The target was a bacteriophage CI repressor helix-turn-helix domain protein from Kordia.

Target sequence: MNDRFKIAIKNSDLSTQKVAESIGLKANTLRKALLRNSLNDGYLILIEQNCGISRKWLKDGVKPIFVDSKENIIKRLIEQNTLEALDKFEKEKIIAYILLKEAEFLKIPAFQSLIDKIKVSAKISDIINRK

Starting antibody Fv, numbered sequentially along each chain: VH: EVQLVESGGGLIQPGGSLRLSCVVSGFTFSSSIMSWIRQAPGKGLEWVSVIHSIGVAFYADSVKGRFTISRDSSQNTLYLQMNSLRAEDTAVYYCARLNLKFDAWGQGTLVTVSS VL: DIQMTQSPSPLSASVGDRVTITCQASQDIDDDLNWYQQKPGKAPKLLIHDATKLYAGVPSRFSGSGSGTDFTFTISSLQPEDIATYYCQQQDLDIITFGGGTKVEIK

A model of the two together, with the target as the first chain:
């Protein structure tokens, strides 16, 4: 299993660290499990779904190595990295960016729905807190 | 800011069923790994189950086949369906977030299984 | 399953004492061990993660050491508010195990 995992890593933009993070493991835990052949089917499913590495490839050496196109794997990694990058910023800086780009954000229907949800929640809170 | 609020505990007879809920706020639930941990009266902590964001779940042997963990990301809610309840399932059930460690916990909901 | 053996339990000490709790894993778990505090009637609270790393907002009198199978949790100077039960916890893939707990009491 470990050698087949290393082949998958070498033929992608993945790393052992990124795969481990995507499945809720420390990198060293994943390395040990690969060497010991002790990854259960649940973790093989997690690797396949989150990283696109075929569980049939890892388990049995059956090609293809990847179940998703490189484009879909790259899109998923970009989305995950974007969330991680946003979490590193102070929330005040994120709010400042949204305020600077307010007109652009107001054109997004999902953003308008969020604003409407907040308005309803604020009205309910005001009613509950009145005496 | 992070809140986890359990509900659905109560008194139930052996062989009965109960569904626990945990409503979360203050973090991105849809990408989280969530868990149930229980504590029998006067006893230690016992891990029950964990669910990954994509629905892959793992269970302690003591509950495997009887309990089902599930999640609804549209409601920010974690569930534990408990079937074929036994007296040894009597415990306070905690909802927790797993991020390589249990870094956020609810206050628990009591389940009592008694004749 | 990995068994976690915690000792001592219970433990009585005086305010200002150095308190040491040990946790033994039945097999090598590297540094994948966490420590939690649970006060009576409350949910557990994370103190130490990855055997040695102090969680944010946790007082510096708490520390952890060890790797492999033998782990130690230390309170350098016991305070009255440290009356609690302390748990170690590990994760080996899908298996998560807590120690039996150590109840710390003030003499």
């Amino acid at each position: 299993m470990n050698d087949r995992f290393k082949i998958a890593i070498k033929n992608s933009d993945l790393s052992t660290q990124k795969v481990a993070e995507s499945i809720g493991l420390k990198a060293n835990t994943l390395r040990k499990a690969l060497l010991r052949n002790s990854l259960n089917d649940g973790y093989l499913i997690l690797i396949e779904q989150n990283c696109g590495i075929s569980r049939k490839w890892l388990k049995d050496g059956v090609k293809p190595i990847f179940v998703d196109s490189k484009e879909n794997i790259i899109k998923r990694l970009i989305e995950q990295n974007t969330l991680e990058a946003l979490d590193k910023f102070e929330k005040e800086k994120i709010i400042a960016y949204i305020l600077l780009k307010e007109a652009e954000f107001l054109k997004i229907p999902a953003f308008q729905s969020l604003i409407d949800k907040i308005k309803v929640s604020a009205k309910i809170s005001d009613i509950i807190n009145r005496k | 800011e992070v809140q986890l609020v359990e509900s659905g505990g109560g008194l139930i007879q052996p062989g009965g069923s109960l569904r626990l809920s945990c409503v979360v706020s203050g973090f991105t639930f849809s990408s989280s790994i969530m868990s149930w941990i229980r504590q029998a009266p006067g006893k230690g902590l016992e891990w029950v189950s964990v669910i990954h964001s994509i629905g892959v779940a793992f269970y302690a042997d003591s509950v495997k086949g009887r309990f089902t963990i599930s999640r609804d990301s549209s409601q920010n809610t974690l569930y534990l369906q408990m079937n074929s309840l036994r007296a040894e399932d009597t415990a306070v059930y905690y909802c927790a977030r797993l991020n390589l460690k249990f870094d956020a916990w609810g206050q628990g909901t009591l389940v009592t299984v008694s004749s | 399953d990995i068994q976690m053996t915690q000792s001592p339990s219970p433990l009585s000490a005086s305010v200002g004492d150095r308190v040491t709790i040990t946790c033994q894993a039945s097999q090598d778990i590297d540094d994948d061990l966490n420590w939690y505090q649970q006060k009576p009637g409350k949910a557990p609270k994370l103190l130490i993660h990855d055997a040695t790393k102090l969680y944010a907002g946790v007082p510096s009198r708490f520390s952890g050491s060890g790797s492999g199978t033998d782990f130690t949790f230390t309170i350098s100077s016991l305070q009255p508010e440290d009356i609690a039960t302390y748990y170690c916890q590990q994760q080996d893939l899908d298996i998560i195990t807590f120690g039996g707990g150590t109840k710390v009491e003030i003499k």

Every structure here was modelled, and every effect on binding came from a computed assessment of the interface rather than an experiment.

Round 1 made the swap H:Val56Leu, which was predicted to destabilize the complex. (H: and L: mark the binder's heavy and light chains, and unprefixed residues belong to the target.) The valine, in CDR-H2, had packed against Gly42, Ile45 and Leu46 on a target helix. Leucine reached the same residues and no new ones, while H:Leu100 lost its contact with Lys26. The longer side chain may have nudged the binder out of position. The starting design remained the running best.

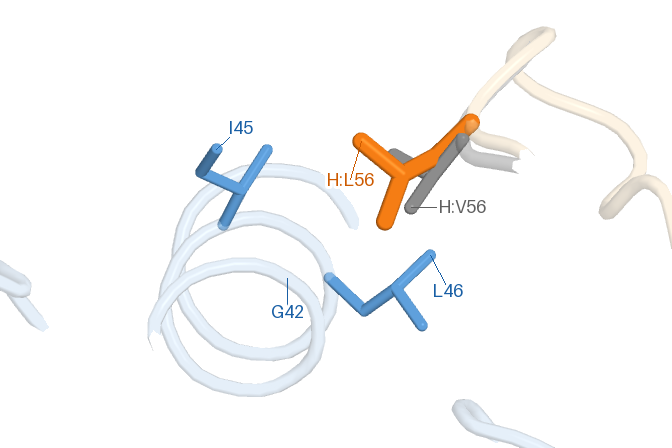
H:Val56Leu beside Gly42, Ile45 and Leu46, with the old side chain in gray, the new one in orange and target residues in blue. Throughout, dashed lines are the polar contacts of just the one model drawn; the text counts only contacts that most of the models share.

Round 2 tried H:His52Asp, and the modelled interaction got much weaker. The histidine, also in CDR-H2, had rested against Leu46. The variant could not be placed on the target with confidence, so its contacts were unknown. A small charged group was probably a poor substitute for a ring lying against a nonpolar side chain.

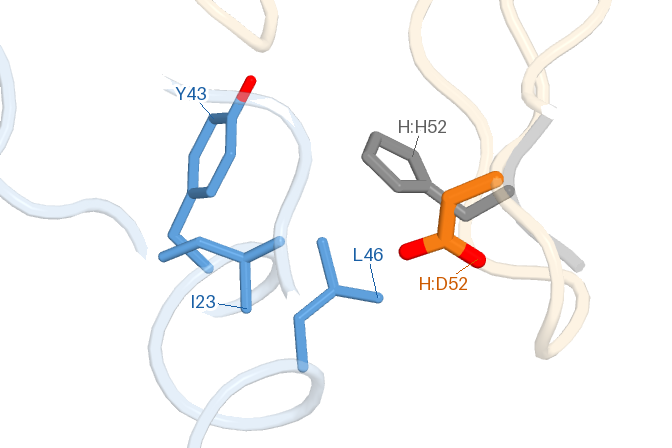
H:His52Asp overlaid on the earlier pose, with Ile23, Tyr43 and Leu46.

In round 3, H:Leu100Glu was expected to hurt badly. This CDR-H3 leucine had packed against Leu25 and Lys26 in a target loop, and with glutamate no reliable binding mode emerged. Although an acid might seem a natural partner for Lys26, the result suggested that this position served to cover nonpolar surface, where a carboxylate would be costly to strip of water.

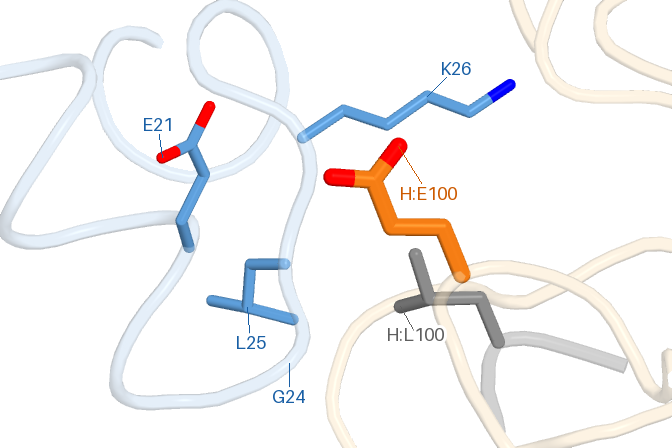
H:Leu100Glu with Glu21, Gly24, Leu25 and Lys26.

With L:Asp31Ile in round 4, the modelled interaction got weaker. The CDR-L1 aspartate had formed a salt bridge with Lys26, whereas isoleucine only grazed that lysine. The swap apparently gave up a charge pair and gained almost no packing in return.

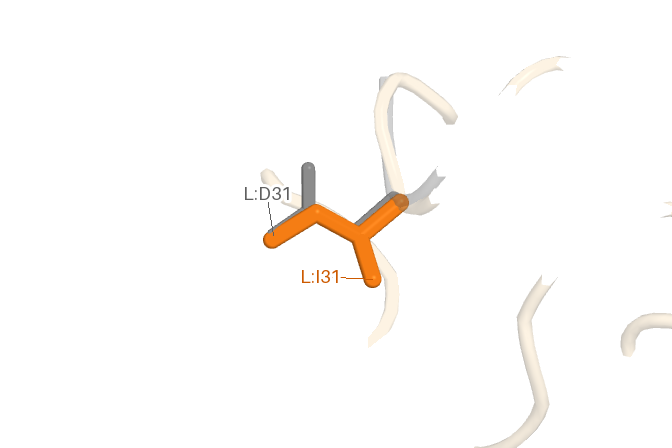
L:Asp31Ile, with no target residue near enough to be drawn.

Round 5 introduced L:Asp50Tyr in CDR-L2, a swap predicted to destabilize the complex. This aspartate had also been salt-bridged to Lys26. Tyrosine did pack against the lysine, as aromatic rings often do, but that evidently fell short of replacing the opposite charge.

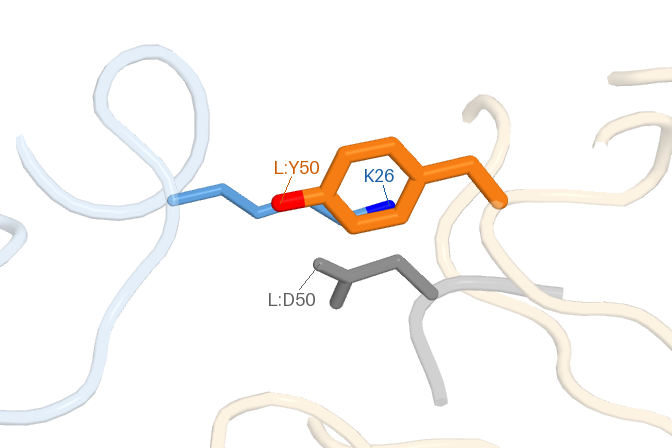
L:Asp50Tyr next to Lys26.

Round 6 tested L:Leu93Ile, which was expected to hurt considerably. The CDR-L3 leucine had packed against Leu25, Ala33 and Tyr43, and its backbone had hydrogen-bonded to Tyr43. The isoleucine variant gave no trustworthy pose. Since the two side chains are alike in size and hydrophobicity, shape was the likely problem: isoleucine branches right beside the backbone, where there may have been little room.

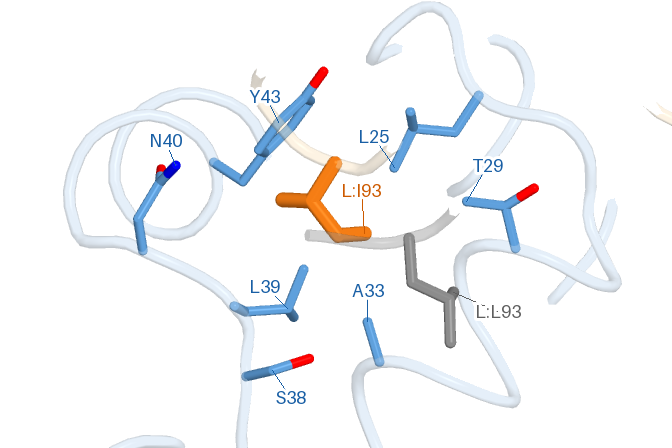
L:Leu93Ile among Leu25, Ala33, Tyr43 and neighbouring target residues.

The swap in round 7 was L:Asp94Ile, and it made the modelled interaction weaker. The CDR-L3 aspartate had hydrogen-bonded to Asn40 in a target loop. Isoleucine still touched Asn40 but had no polar group to offer its amide, which probably accounted for the loss.

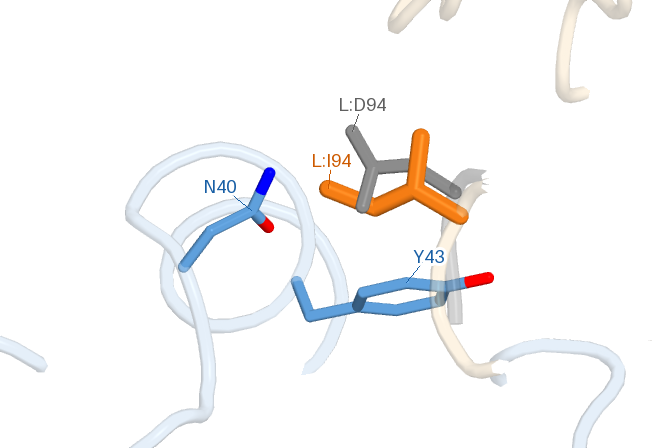
L:Asp94Ile with Asn40 and Tyr43.

In round 8, H:His52Tyr was predicted to destabilize the complex severely. Tyrosine kept a ring at the position where histidine had met Leu46, yet the model found no dependable placement for the variant. With both a smaller acid and a larger aromatic faring poorly, the site seemed to need something close to histidine's own size and character. The running best was still the starting design.

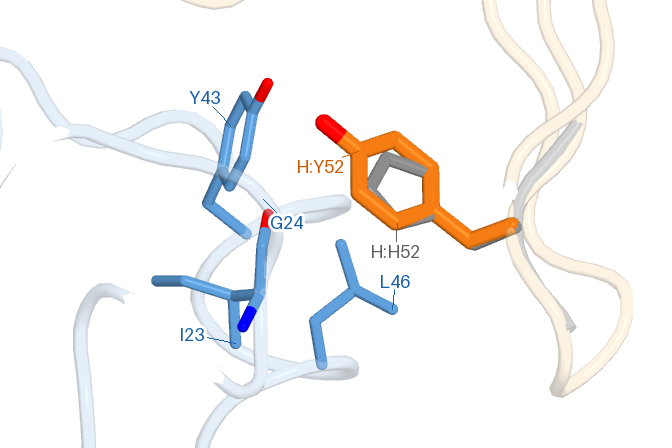
H:His52Tyr overlaid on the earlier pose, with Ile23, Gly24, Tyr43 and Leu46.

Round 9 tried L:Leu93Asn, and the modelled interaction got stronger. In place of leucine's packing on Leu25, Ala33 and Tyr43 and its backbone bond to Tyr43, asparagine hydrogen-bonded to the backbone of Ser38 and Asn40 and packed against Leu39. An amide can both donate and accept hydrogen bonds, which plausibly suited the exposed backbone of this loop.

The surroundings adjusted too. H:Phe58 gained contact with Asn40, L:Asp28 formed a backbone hydrogen bond to Lys32, and L:Gln91 hydrogen-bonded to Tyr43, while L:Asp32 lost its salt bridge with Lys26. This variant became the running best.

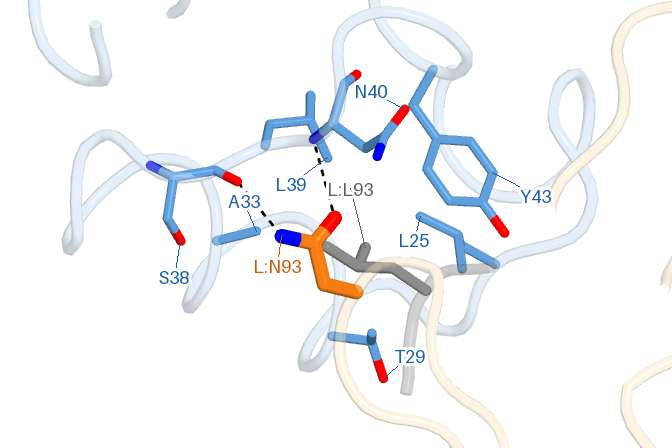
L:Leu93Asn with Ser38, Leu39, Asn40, Tyr43 and nearby target residues.

Round 10 added H:Phe58Thr to that design and was expected to hurt substantially. The CDR-H2 phenylalanine had lain across Asn40, Gly42 and Tyr43. With threonine, the binder's position on the target became uncertain. Glycine leaves a helix surface open for a flat ring to approach, and a short, partly polar side chain probably could not cover the same area. L:Asn93 remained the only swap carried forward.

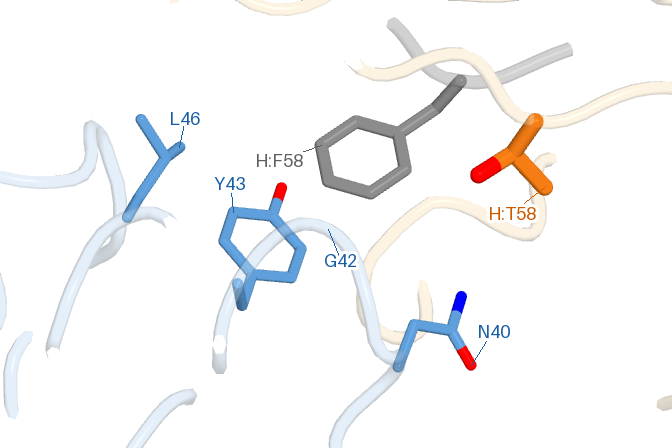
H:Phe58Thr with Asn40, Gly42, Tyr43 and Leu46.

In round 11, L:Asp30Phe was predicted to stabilize the complex. The CDR-L1 aspartate had packed against Asn28 and formed a salt bridge with Lys32, and phenylalanine packed against both of these helix residues. The lysine found other partners: L:Asp92 shifted its salt bridge from Arg36 to Lys32, and L:Gln27 gained hydrogen bonds to Lys32 and Arg36. The aspartate was probably dispensable because a neighbour could take over its charge pairing while the ring added contact surface. The running best now carried both L:Phe30 and L:Asn93.

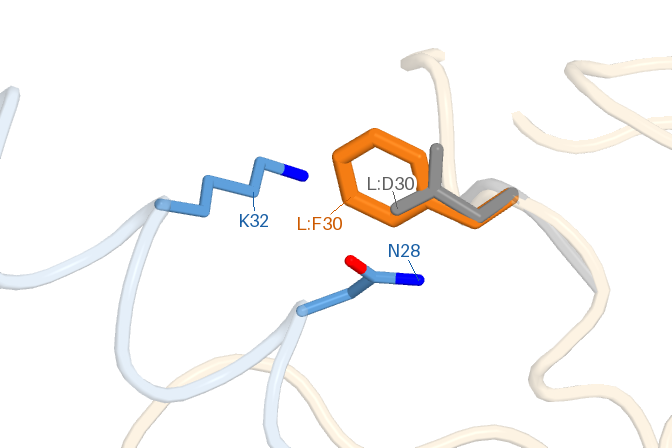
L:Asp30Phe beside Asn28 and Lys32.

Round 12 made the reversal L:Asn93Leu, and the modelled interaction got far weaker. Leucine resumed its packing on Leu25, Ala33 and Tyr43 and its backbone bond to Tyr43, but the bonds to the Ser38–Asn40 loop disappeared. So did the contacts of H:Phe58 with Asn40, L:Gln27 with Lys32 and L:Gln91 with Tyr43. The asparagine therefore still mattered with L:Phe30 present, and it seemed to support contacts well beyond its own.

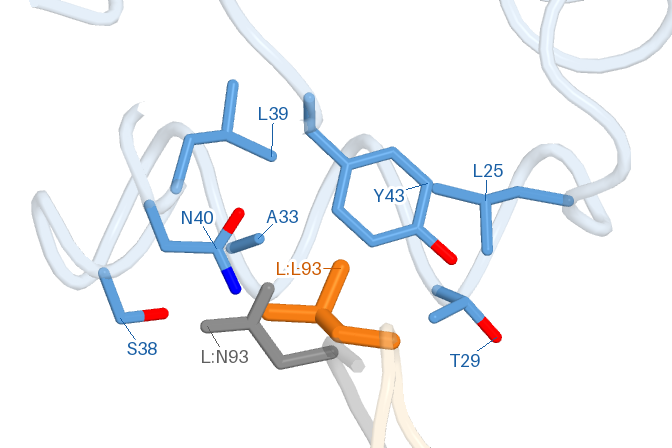
L:Asn93Leu with Leu25, Ala33, Tyr43 and the Ser38–Asn40 loop.

L:Asn93Gly, in round 13, was predicted to destabilize the complex greatly. Glycine made only a backbone hydrogen bond to Tyr43, with neither asparagine's bonds to the loop nor its packing on Leu39. Asparagine's advantage over leucine thus appeared to come from what its side chain did, since merely clearing out the leucine did not reproduce it.

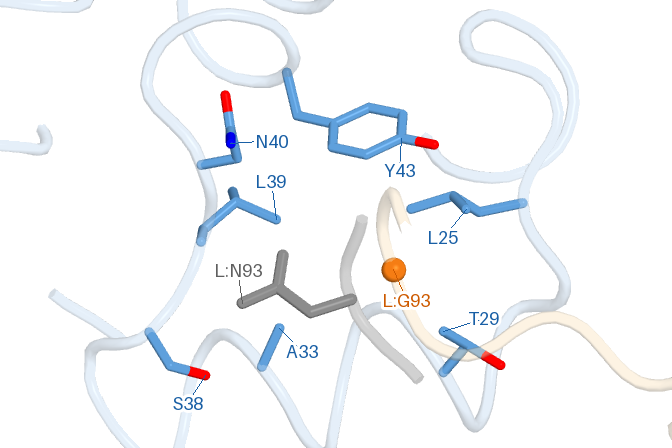
L:Asn93Gly with Ser38, Leu39, Asn40, Tyr43 and their neighbours.

Round 14 tested L:Asp92Leu, which was expected to hurt a great deal. In the running best, this CDR-L3 aspartate held the salt bridge with Lys32. The leucine variant had no convincing pose. With L:Asp30 already replaced, the swap removed the lysine's remaining salt-bridge partner, which may explain why this acid could not be spared.

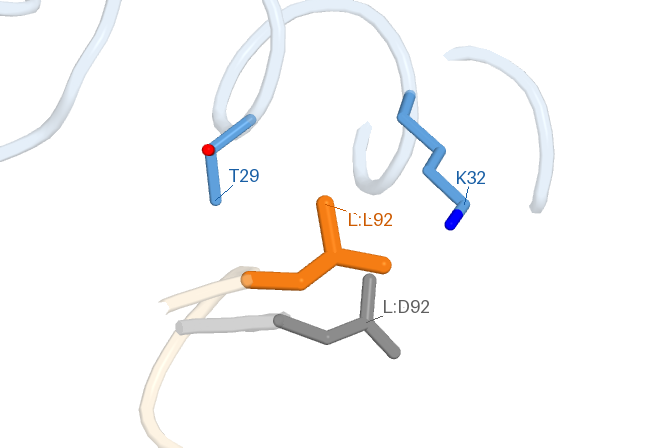
L:Asp92Leu overlaid on the earlier pose, with Thr29 and Lys32.

After the swap L:Asp32Met in round 15, the modelled interaction was much weaker. The CDR-L1 aspartate had packed against Lys26, though it had not been salt-bridged to it since round 9, and the methionine variant could not be positioned reliably. That modest contact did not explain so large a loss. Negative charge near the lysine may still have counted, or methionine may have been too long for the space.

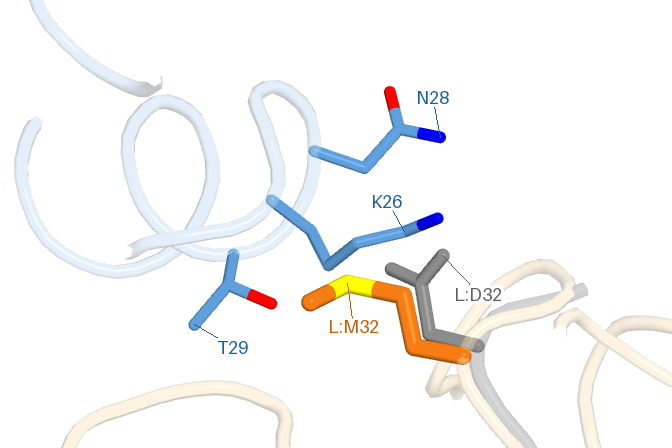
L:Asp32Met overlaid on the earlier pose, with Lys26, Asn28 and Thr29.

Round 16 tried L:Asn93Ser, and it was predicted to destabilize the complex markedly. Like glycine, serine made just the backbone hydrogen bond to Tyr43, giving up the contacts with Ser38, Leu39 and Asn40. Polarity alone was evidently not enough. The short hydroxyl side chain probably lacked the reach and geometry that let an amide engage the loop backbone.

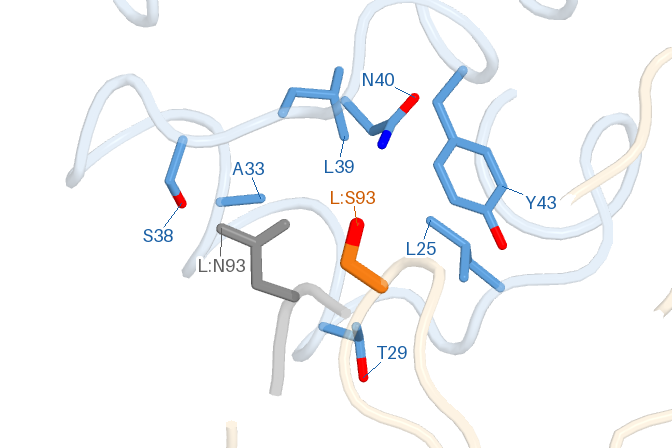
L:Asn93Ser with the Ser38–Asn40 loop, Tyr43 and surrounding target residues.

In round 17, L:Gln91Arg was expected to hurt severely. The CDR-L3 glutamine had hydrogen-bonded to Tyr43, and with arginine no credible arrangement of the complex emerged. Arginine is longer and cannot accept a hydrogen bond through its side chain, and it brought positive charge toward a target face already bearing Lys26, Lys32 and Arg36. Any of these could have contributed.

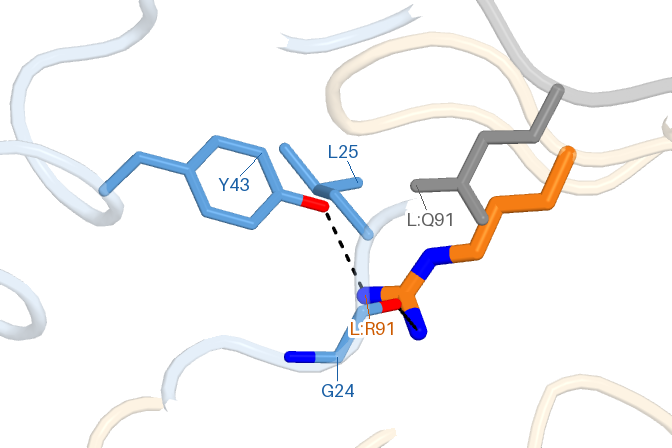
L:Gln91Arg with Gly24, Leu25 and Tyr43.

The best design overall was the one from round 11, which differed from the start by L:Asp30Phe and L:Leu93Asn. Its interface was modelled with confidence, and its predicted interaction was far stronger than that of the starting design.

Final sequence: VH: EVQLVESGGGLIQPGGSLRLSCVVSGFTFSSSIMSWIRQAPGKGLEWVSVIHSIGVAFYADSVKGRFTISRDSSQNTLYLQMNSLRAEDTAVYYCARLNLKFDAWGQGTLVTVSS VL: DIQMTQSPSPLSASVGDRVTITCQASQDIFDDLNWYQQKPGKAPKLLIHDATKLYAGVPSRFSGSGSGTDFTFTISSLQPEDIATYYCQQQDNDIITFGGGTKVEIK

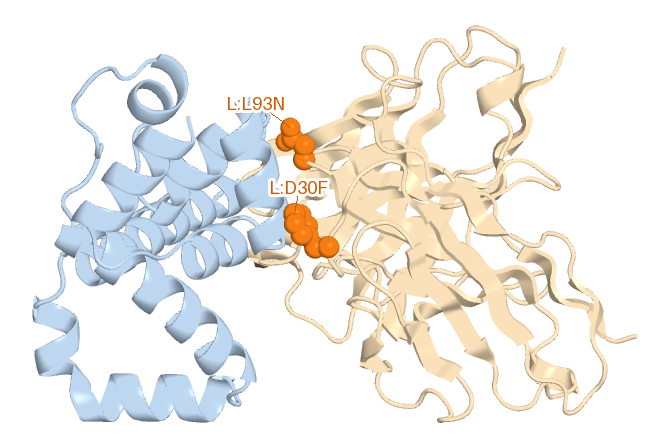
The whole final complex, with the target in pale blue, the binder in pale orange and the side chains of L:Phe30 and L:Asn93 as orange spheres.

On the heavy chain, the predictions favored closely fitted packing. The target helix bearing Gly42, Tyr43, Ile45, Leu46 and Gln49 was covered by H:His52, H:Ile54, H:Val56 and H:Phe58, although H:Ile54 was never varied. The preferred side chains were histidine at H:52, a compact hydrophobe at H:56 and a broad ring at H:58. The Gly24–Lys26 loop was better served by nonpolar H:Leu100 than by an acid.

On the light chain, they favored specific polar partners. The Ser38–Asn40 loop called for the amide of L:Asn93, which outperformed leucine, isoleucine, glycine and serine, and for a hydrogen-bonding group such as L:Asp94. Tyr43 was suited by the neutral L:Gln91. Around Lys26, aspartates were preferred at L:31, L:32 and L:50, though only L:Asp50 formed a salt bridge there in the final model. Lys32 was best met by an acid at L:92 and a ring at L:30, with hydrogen bonds from L:Gln27 and the L:Asp28 backbone.

The predictions argued against putting acids at H:52 or H:100, enlarging H:52 or H:56, shrinking H:58 or L:93, and placing arginine at L:91. They also discouraged trading light-chain aspartates for hydrophobic or aromatic residues. The exception was L:30, where the new side chain added packing and a neighbouring acid took over the salt bridge.